Sequence changes in a minibinder against an alligator NLRP3-like protein

Target sequence: MSMDRRCADLESSLKHLGKAELKEFKVKLNKYKPQGGFQPVLWSELESADTLDIVRVLRGHFVEPYALQVAADIMALINKKDLESTLRQAHDLISIEAVQLR

Starting binder sequence: SELLPLMMILVQAKKMSDEEDRELYRRAFKRQARYAERERREILANAEAYGEEEVREAARMLAELEEMMREMEEEENQ

Predicted complex (target, then binder):
Amino acid sequence: MSMDRRCADLESSLKHLGKAELKEFKVKLNKYKPQGGFQPVLWSELESADTLDIVRVLRGHFVEPYALQVAADIMALINKKDLESTLRQAHDLISIEAVQLR
Amino acid sequence: SELLPLMMILVQAKKMSDEEDRELYRRAFKRQARYAERERREILANAEAYGEEEVREAARMLAELEEMMREMEEEENQ
């Protein structure tokens, strides 16, 4: 299972956002307080970002699987429950794989 | 479990085909592992401030964490 498949989940979910919703996503991401060991995302990284830029930002700051959780949390905050569910399912699949491989 | 996120990072690191991505995952794992280790060692160092079960759980989690850190080191050498 490659990282490319997980990037496709992030990208496809973000592509479902309209222009206004993407702006809301950026605002929430800029204000997101990550768990210990991860750094917040600066507005300068998001202001002119397109969908692929945001995927790269999420991967660089949080790596998958945590990037999926962060994205899901933000989809919930902007009231996109279907996208939240998709991202949480992708995260949960990684969780199941991790348990099975141990 | 607090250690599940670390298990997930370790599993994903093994799947990365790009060395740059593997390095990102190794750094993330090491940061999170040090954070988890520090919190557990604080509990053990101040055991009187915590319940007996909390102290035992901290010790179990440190042992498990040390095993995962060895696994990550083995992946770095391959």

The target sequence comes from NACHT, LRR and PYD domains-containing protein 3-like isoform X4 of Alligator mississippiensis, and the binder is a helical protein of 78 residues. The site includes the target's Gln35–Phe38 loop and two largely helical stretches, Arg59–Tyr66 and His91–Arg102. All structures and binding effects are computed rather than measured, and may be mistaken. Each mutant is made from, and compared with, the best design so far, called the reference.

The first mutant carries Gln12→Glu in binder helix 1. The starting design cannot be placed reliably on the target, so the partners of Gln12 are unknown. With this change, the binder is predicted to be impaired in binding relative to the reference. The mutant cannot be placed either, leaving the loss unexplained.

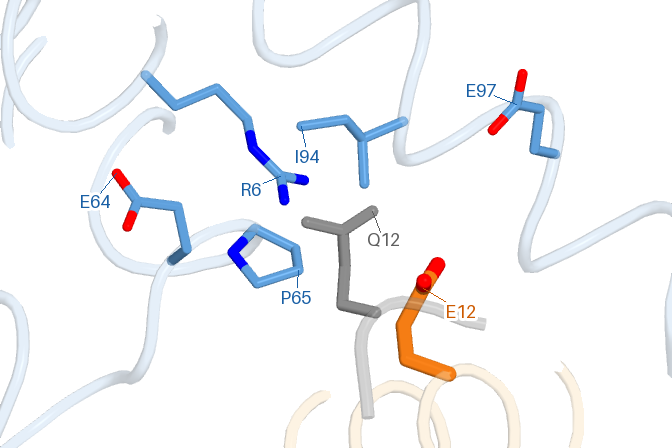
Gln12→Glu is shown with the old side chain in gray, the new one in orange, and target Arg6, Glu64, Pro65, Ile94 and Glu97 in blue. Throughout, dashed lines are the polar contacts of just the one model drawn; the text follows the consensus of the predictions, so the two can differ.

Glu71→Trp replaces an acidic residue of helix 3, likewise without assignable contacts. Introducing it is expected to lower binding. The binding mode remains uncertain and offers no structural reason.

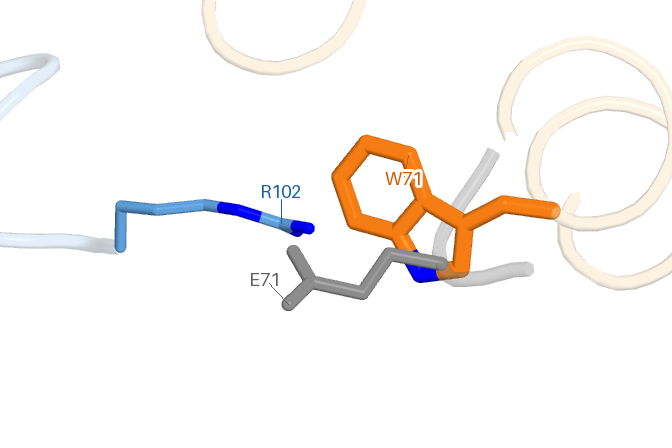
Glu71→Trp is shown with target Arg102.

Pro5→Leu alters an early position in helix 1, whose partners are also undefined. With leucine introduced, predicted affinity rises sharply, and this mutant becomes the reference. The binder now adopts a well-defined position, with Leu5 against target Phe38, Pro65 and Tyr66. Leucine probably supplies a nonpolar surface that suits these rings, and removing proline may also steady the helix.

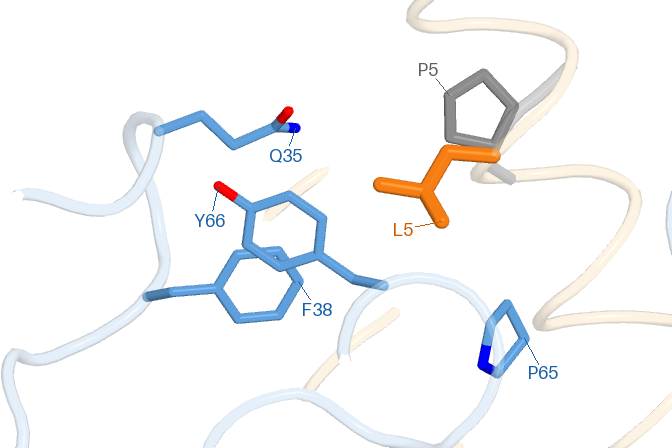
Pro5→Leu is shown with target Gln35, Phe38, Pro65 and Tyr66.

Leu4→Trp enlarges the neighboring residue, which rests on target Ser95. This variant is predicted to perform worse than the reference. Trp4 hydrogen-bonds to Ser95 and reaches target Val99, but binder Met8 loses contact with target Ala98. The bulky ring may gain its contacts at the expense of nearby packing.

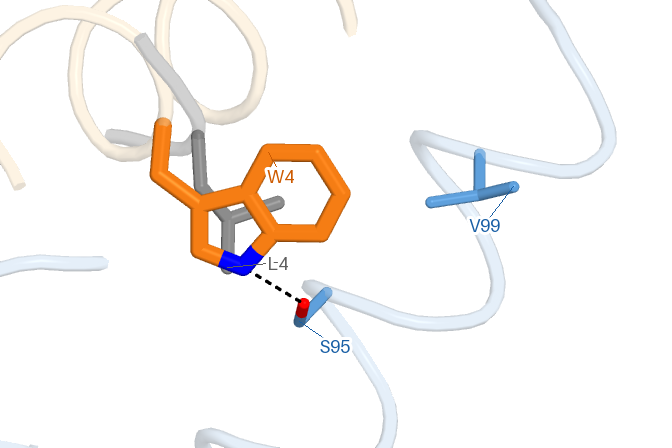
Leu4→Trp is shown with target Ser95 and Val99.

Glu67→Asp shortens a helix 3 side chain that only grazes target Arg102. Carrying it, the binder is essentially unchanged in modelled binding, and the reference stays. Asp67 has no persistent target contact, suggesting that the original one contributes little.

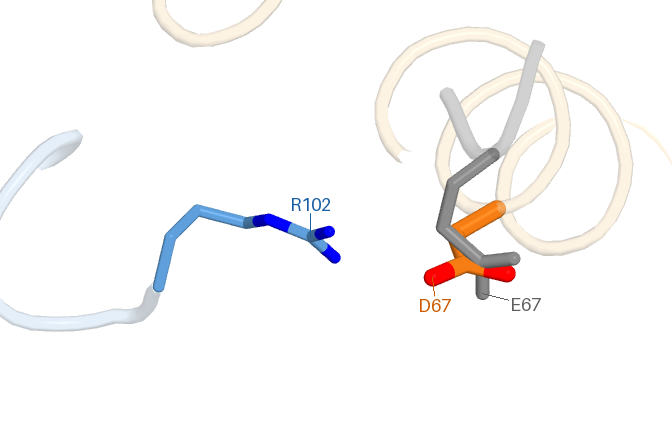
Glu67→Asp is shown with target Arg102.

Met8→Phe changes a helix 1 residue nestled among target Pro65, His91, Ile94, Ser95 and Ala98. Introducing it is expected to lower binding greatly. The binder no longer has a reliable placement, perhaps because a rigid ring cannot fit a space to which flexible methionine adapts.

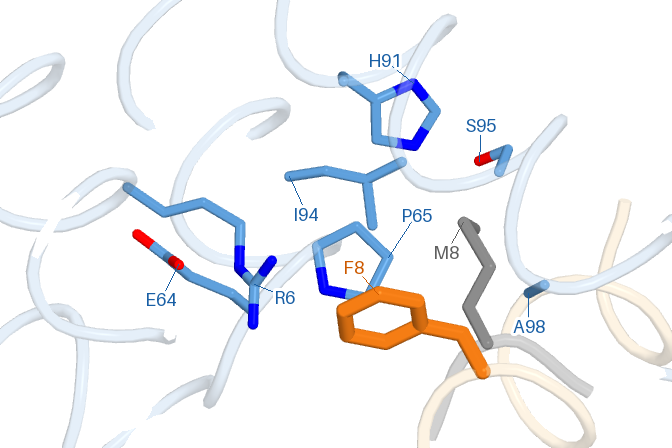
Met8→Phe is shown with target Arg6, Glu64, Pro65, His91, Ile94, Ser95 and Ala98.

Gln32→Asn shortens a helix 2 residue that hydrogen-bonds to target Gln35 and the Gly36 backbone while lying against Gly37 and Phe38. With asparagine introduced, computed affinity rises, and the change is carried forward. Asn32 keeps the packing and bonds instead to the Gly37 backbone, while binder Leu5 loses touch with Phe38. The shorter side chain may sit more comfortably against this loop, whose glycines leave the backbone accessible.

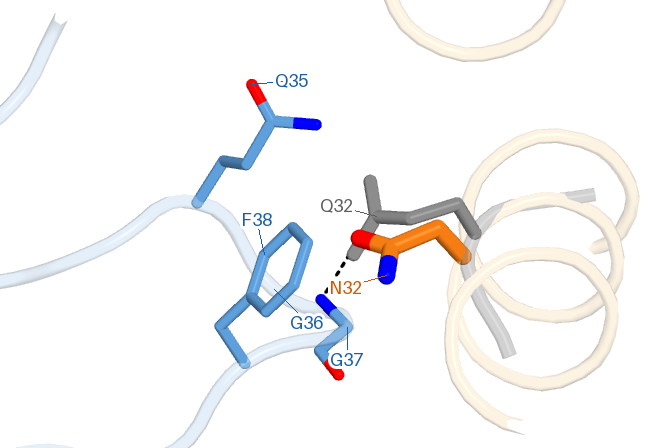
Gln32→Asn is shown with target Gln35, Gly36, Gly37 and Phe38.

Met8→Ala trims the methionine, which in this reference touches target Pro65, His91, Ile94 and Ser95. The variant performs worse than the reference in the predictions. Ala8 reaches only Pro65, so it probably leaves the recess underfilled.

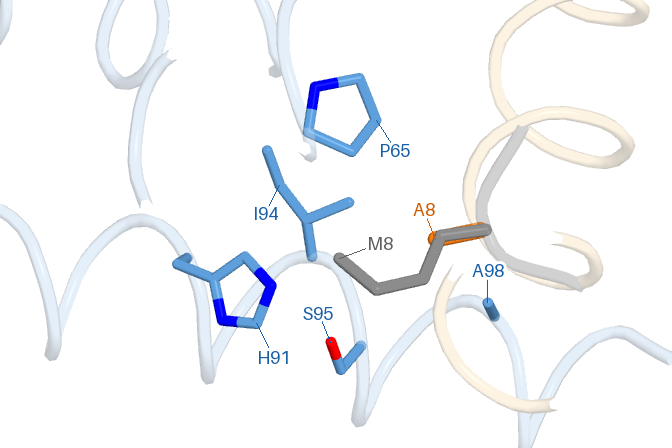
Met8→Ala is shown with target Pro65, His91, Ile94, Ser95 and Ala98.

Tyr35→His exchanges a helix 2 ring that lies on target Gly36. Carrying histidine, the binder is predicted to bind about as well as the reference, which is retained. His35 still covers Gly36, so either ring appears adequate.

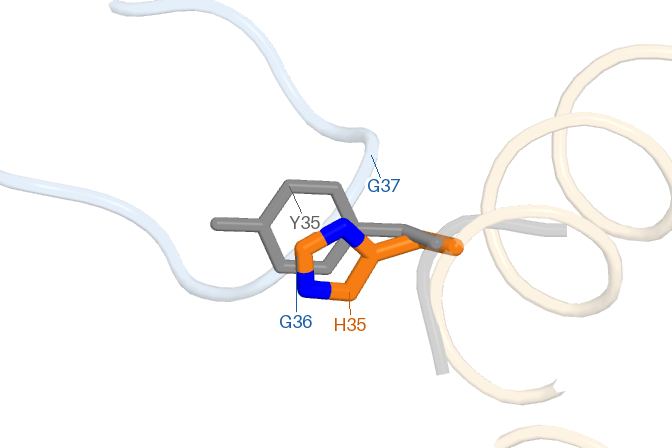
Tyr35→His is shown with target Gly36 and Gly37.

Leu5→Gln puts an amide where leucine meets target Pro65 and Tyr66. Introducing it is predicted to weaken binding severely. Gln5 stays against Tyr66 and hydrogen-bonds to target His91, but loses Pro65. The new bond probably cannot repay the lost nonpolar packing and the cost of stripping water from an amide.

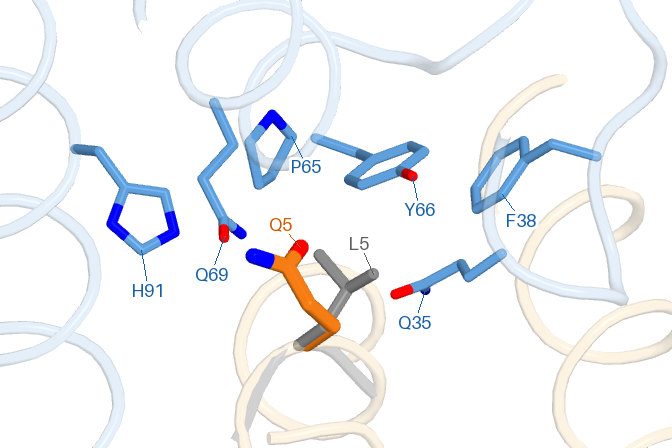
Leu5→Gln is shown with target Gln35, Phe38, Pro65, Tyr66, Gln69 and His91.

Ile9→Glu replaces a helix 1 residue in contact with target Val63. With glutamate introduced, modelled affinity falls steeply. No dependable binding mode remains, plausibly because burying a charge against valine is costly.

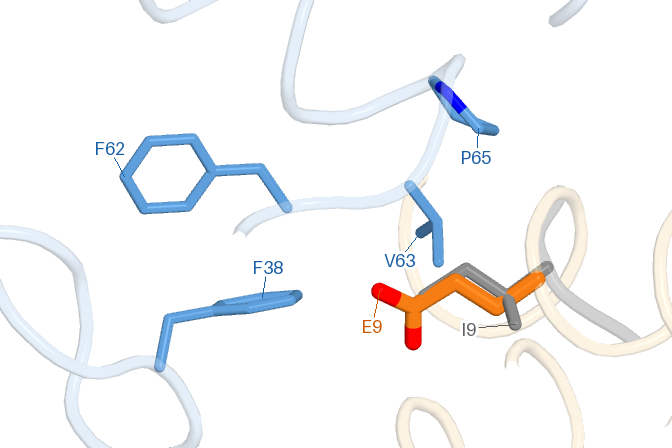
Ile9→Glu, laid onto the earlier design's pose, is shown with target Phe38, Phe62, Val63 and Pro65.

Leu4→Arg and Met7→Ser are made together in helix 1, where Leu4 touches target Ser95 and Met7 lies across target Ala98, Val99 and Arg102. The double variant is predicted to perform far worse than the reference. Arg4 only brushes Ser95, and Ser7 scarcely reaches Ala98 and Arg102, although binder Val11 gains contact with Arg102. Lost packing along the target helix is a likely cause, but the effects of the two changes cannot be separated.

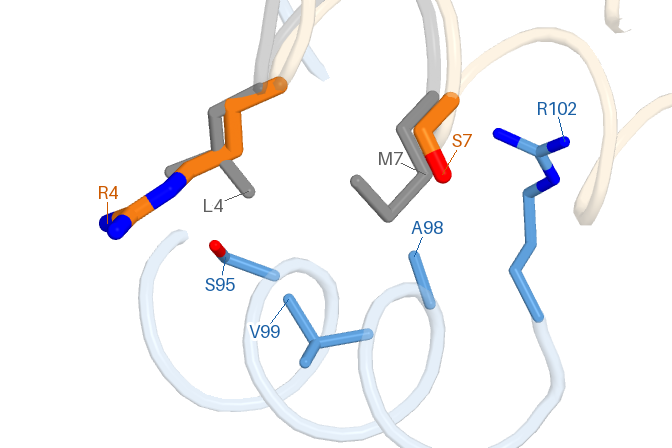
Leu4→Arg and Met7→Ser are shown with target Ser95, Ala98, Val99 and Arg102.

Gln12→Phe places a ring where glutamine now contacts target Pro65 and Ile94. Carrying it, the binder is about unchanged in computed binding, and the change is not kept. Phe12 retains both partners and adds target Met3, while binder Val11 reaches target Arg102. These gains may be offset by loss of the salt bridge from binder Lys15 to target Glu97 and of the contact from binder Ala28 to target Val63.

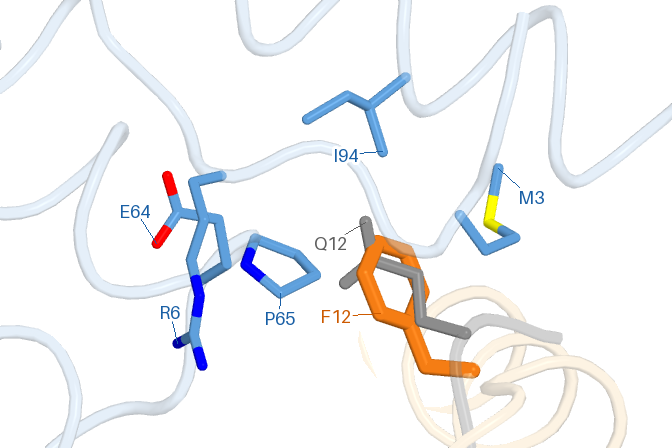
Gln12→Phe is shown with target Met3, Arg6, Glu64, Pro65 and Ile94.

Met8→Ile puts a branched side chain where methionine meets target Pro65, His91, Ile94 and Ser95. Introducing it is expected to leave binding about the same, so methionine stays. Ile8 touches Pro65, Ser95 and Ala98. Binder Leu5, Val11 and Lys15 gain target Phe38, Arg102 and Leu101, respectively, while binder Leu4 and Gln12 lose Ser95 and Ile94. The interface seems able to adjust around an aliphatic residue of similar size.

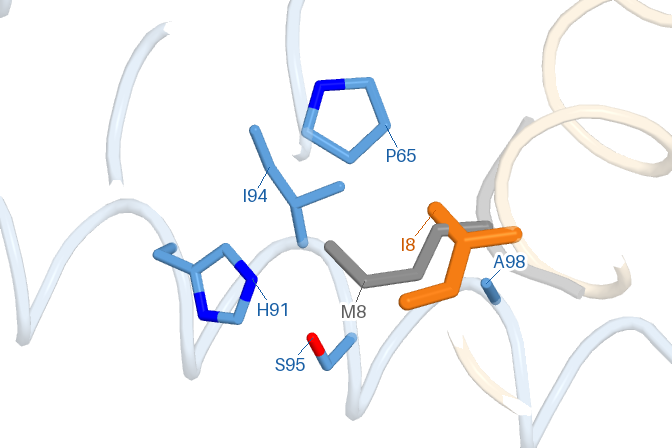
Met8→Ile is shown with target Pro65, His91, Ile94, Ser95 and Ala98.

Asn32→Leu is combined with Met61→Glu. Asn32 lies against target Gly37 and Phe38 and bonds to the Gly37 backbone, whereas Met61, in helix 3, has no lasting target contact. With both introduced, predicted affinity rises, and the pair is carried forward. Leu32 touches only Phe38, binder Leu5 regains that ring, and Glu61 makes no stable contact. Better nonpolar packing around Phe38 may contribute, but neither change can be credited alone.

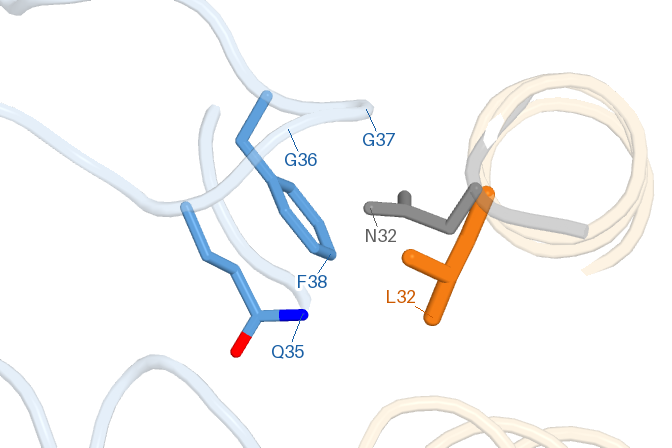
Asn32→Leu is shown with target Gln35, Gly36, Gly37 and Phe38.

Leu32→Glu substitutes an acid for the leucine on target Phe38. This variant is predicted to perform on par with the reference, which is retained. Glu32 lies along target Gly36, Gly37 and Phe38 and hydrogen-bonds to the backbone at Gly37 and Phe38. Binder Tyr35 gains target Gly37, while binder Leu24 loses target Gly60. The backbone bonds may compensate for bringing a charge into the interface.

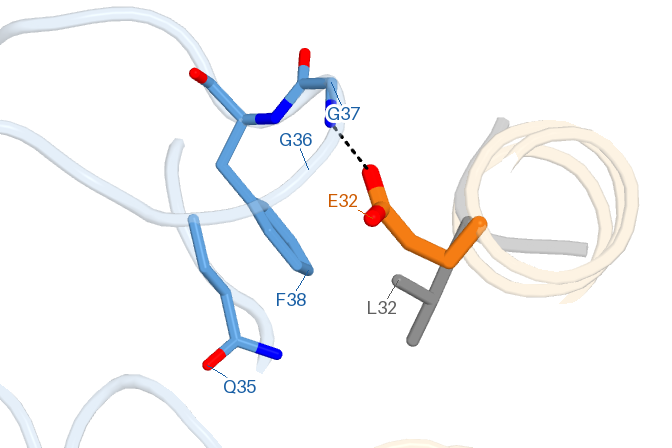
Leu32→Glu is shown with target Gln35, Gly36, Gly37 and Phe38.

The best design overall differs from the start by Pro5→Leu, Gln32→Leu and Met61→Glu. It has a confidently modelled interface and is predicted to bind far better than the starting design.

Final binder sequence: SELLLLMMILVQAKKMSDEEDRELYRRAFKRLARYAERERREILANAEAYGEEEVREAARELAELEEMMREMEEEENQ

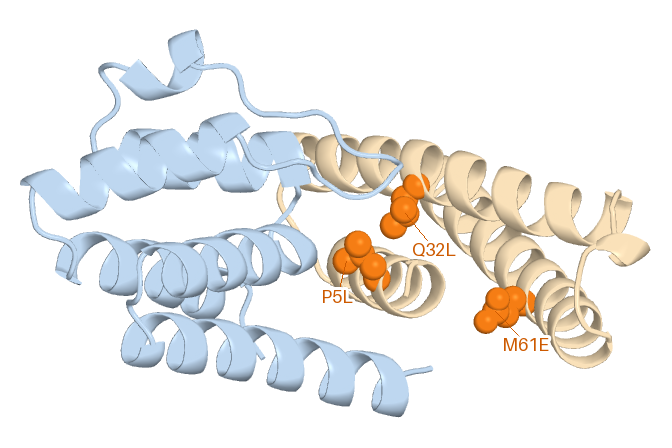
The final complex is shown with the target in pale blue, the binder in pale orange, and side chains that differ from the start as orange spheres.

The predictions favor a binder whose first helix presents a nonpolar face: leucine at position 5 against target Phe38, Pro65 and Tyr66, methionine or isoleucine at 8 between target Pro65 and the helix bearing Ser95, and isoleucine at 9 on target Val63. Binder Leu4 and Met7 extend this face, although Met7 is tested only in combination. On helix 2, leucine and glutamate serve about equally at 32 against the target's glycine loop, as do tyrosine and histidine at 35.

Around this core, the model pairs binder Lys15, Asp21 and Glu71 in salt bridges with target Glu97, Arg59 and Arg102, respectively, though the contribution of each bridge is not established. The predictions disfavor proline or glutamine at 5, phenylalanine or alanine at 8, glutamate at 9, tryptophan at 4, and arginine at 4 together with serine at 7. Glutamate at 12 and tryptophan at 71 are also disfavored, but are tested only in the starting design, whose placement is uncertain.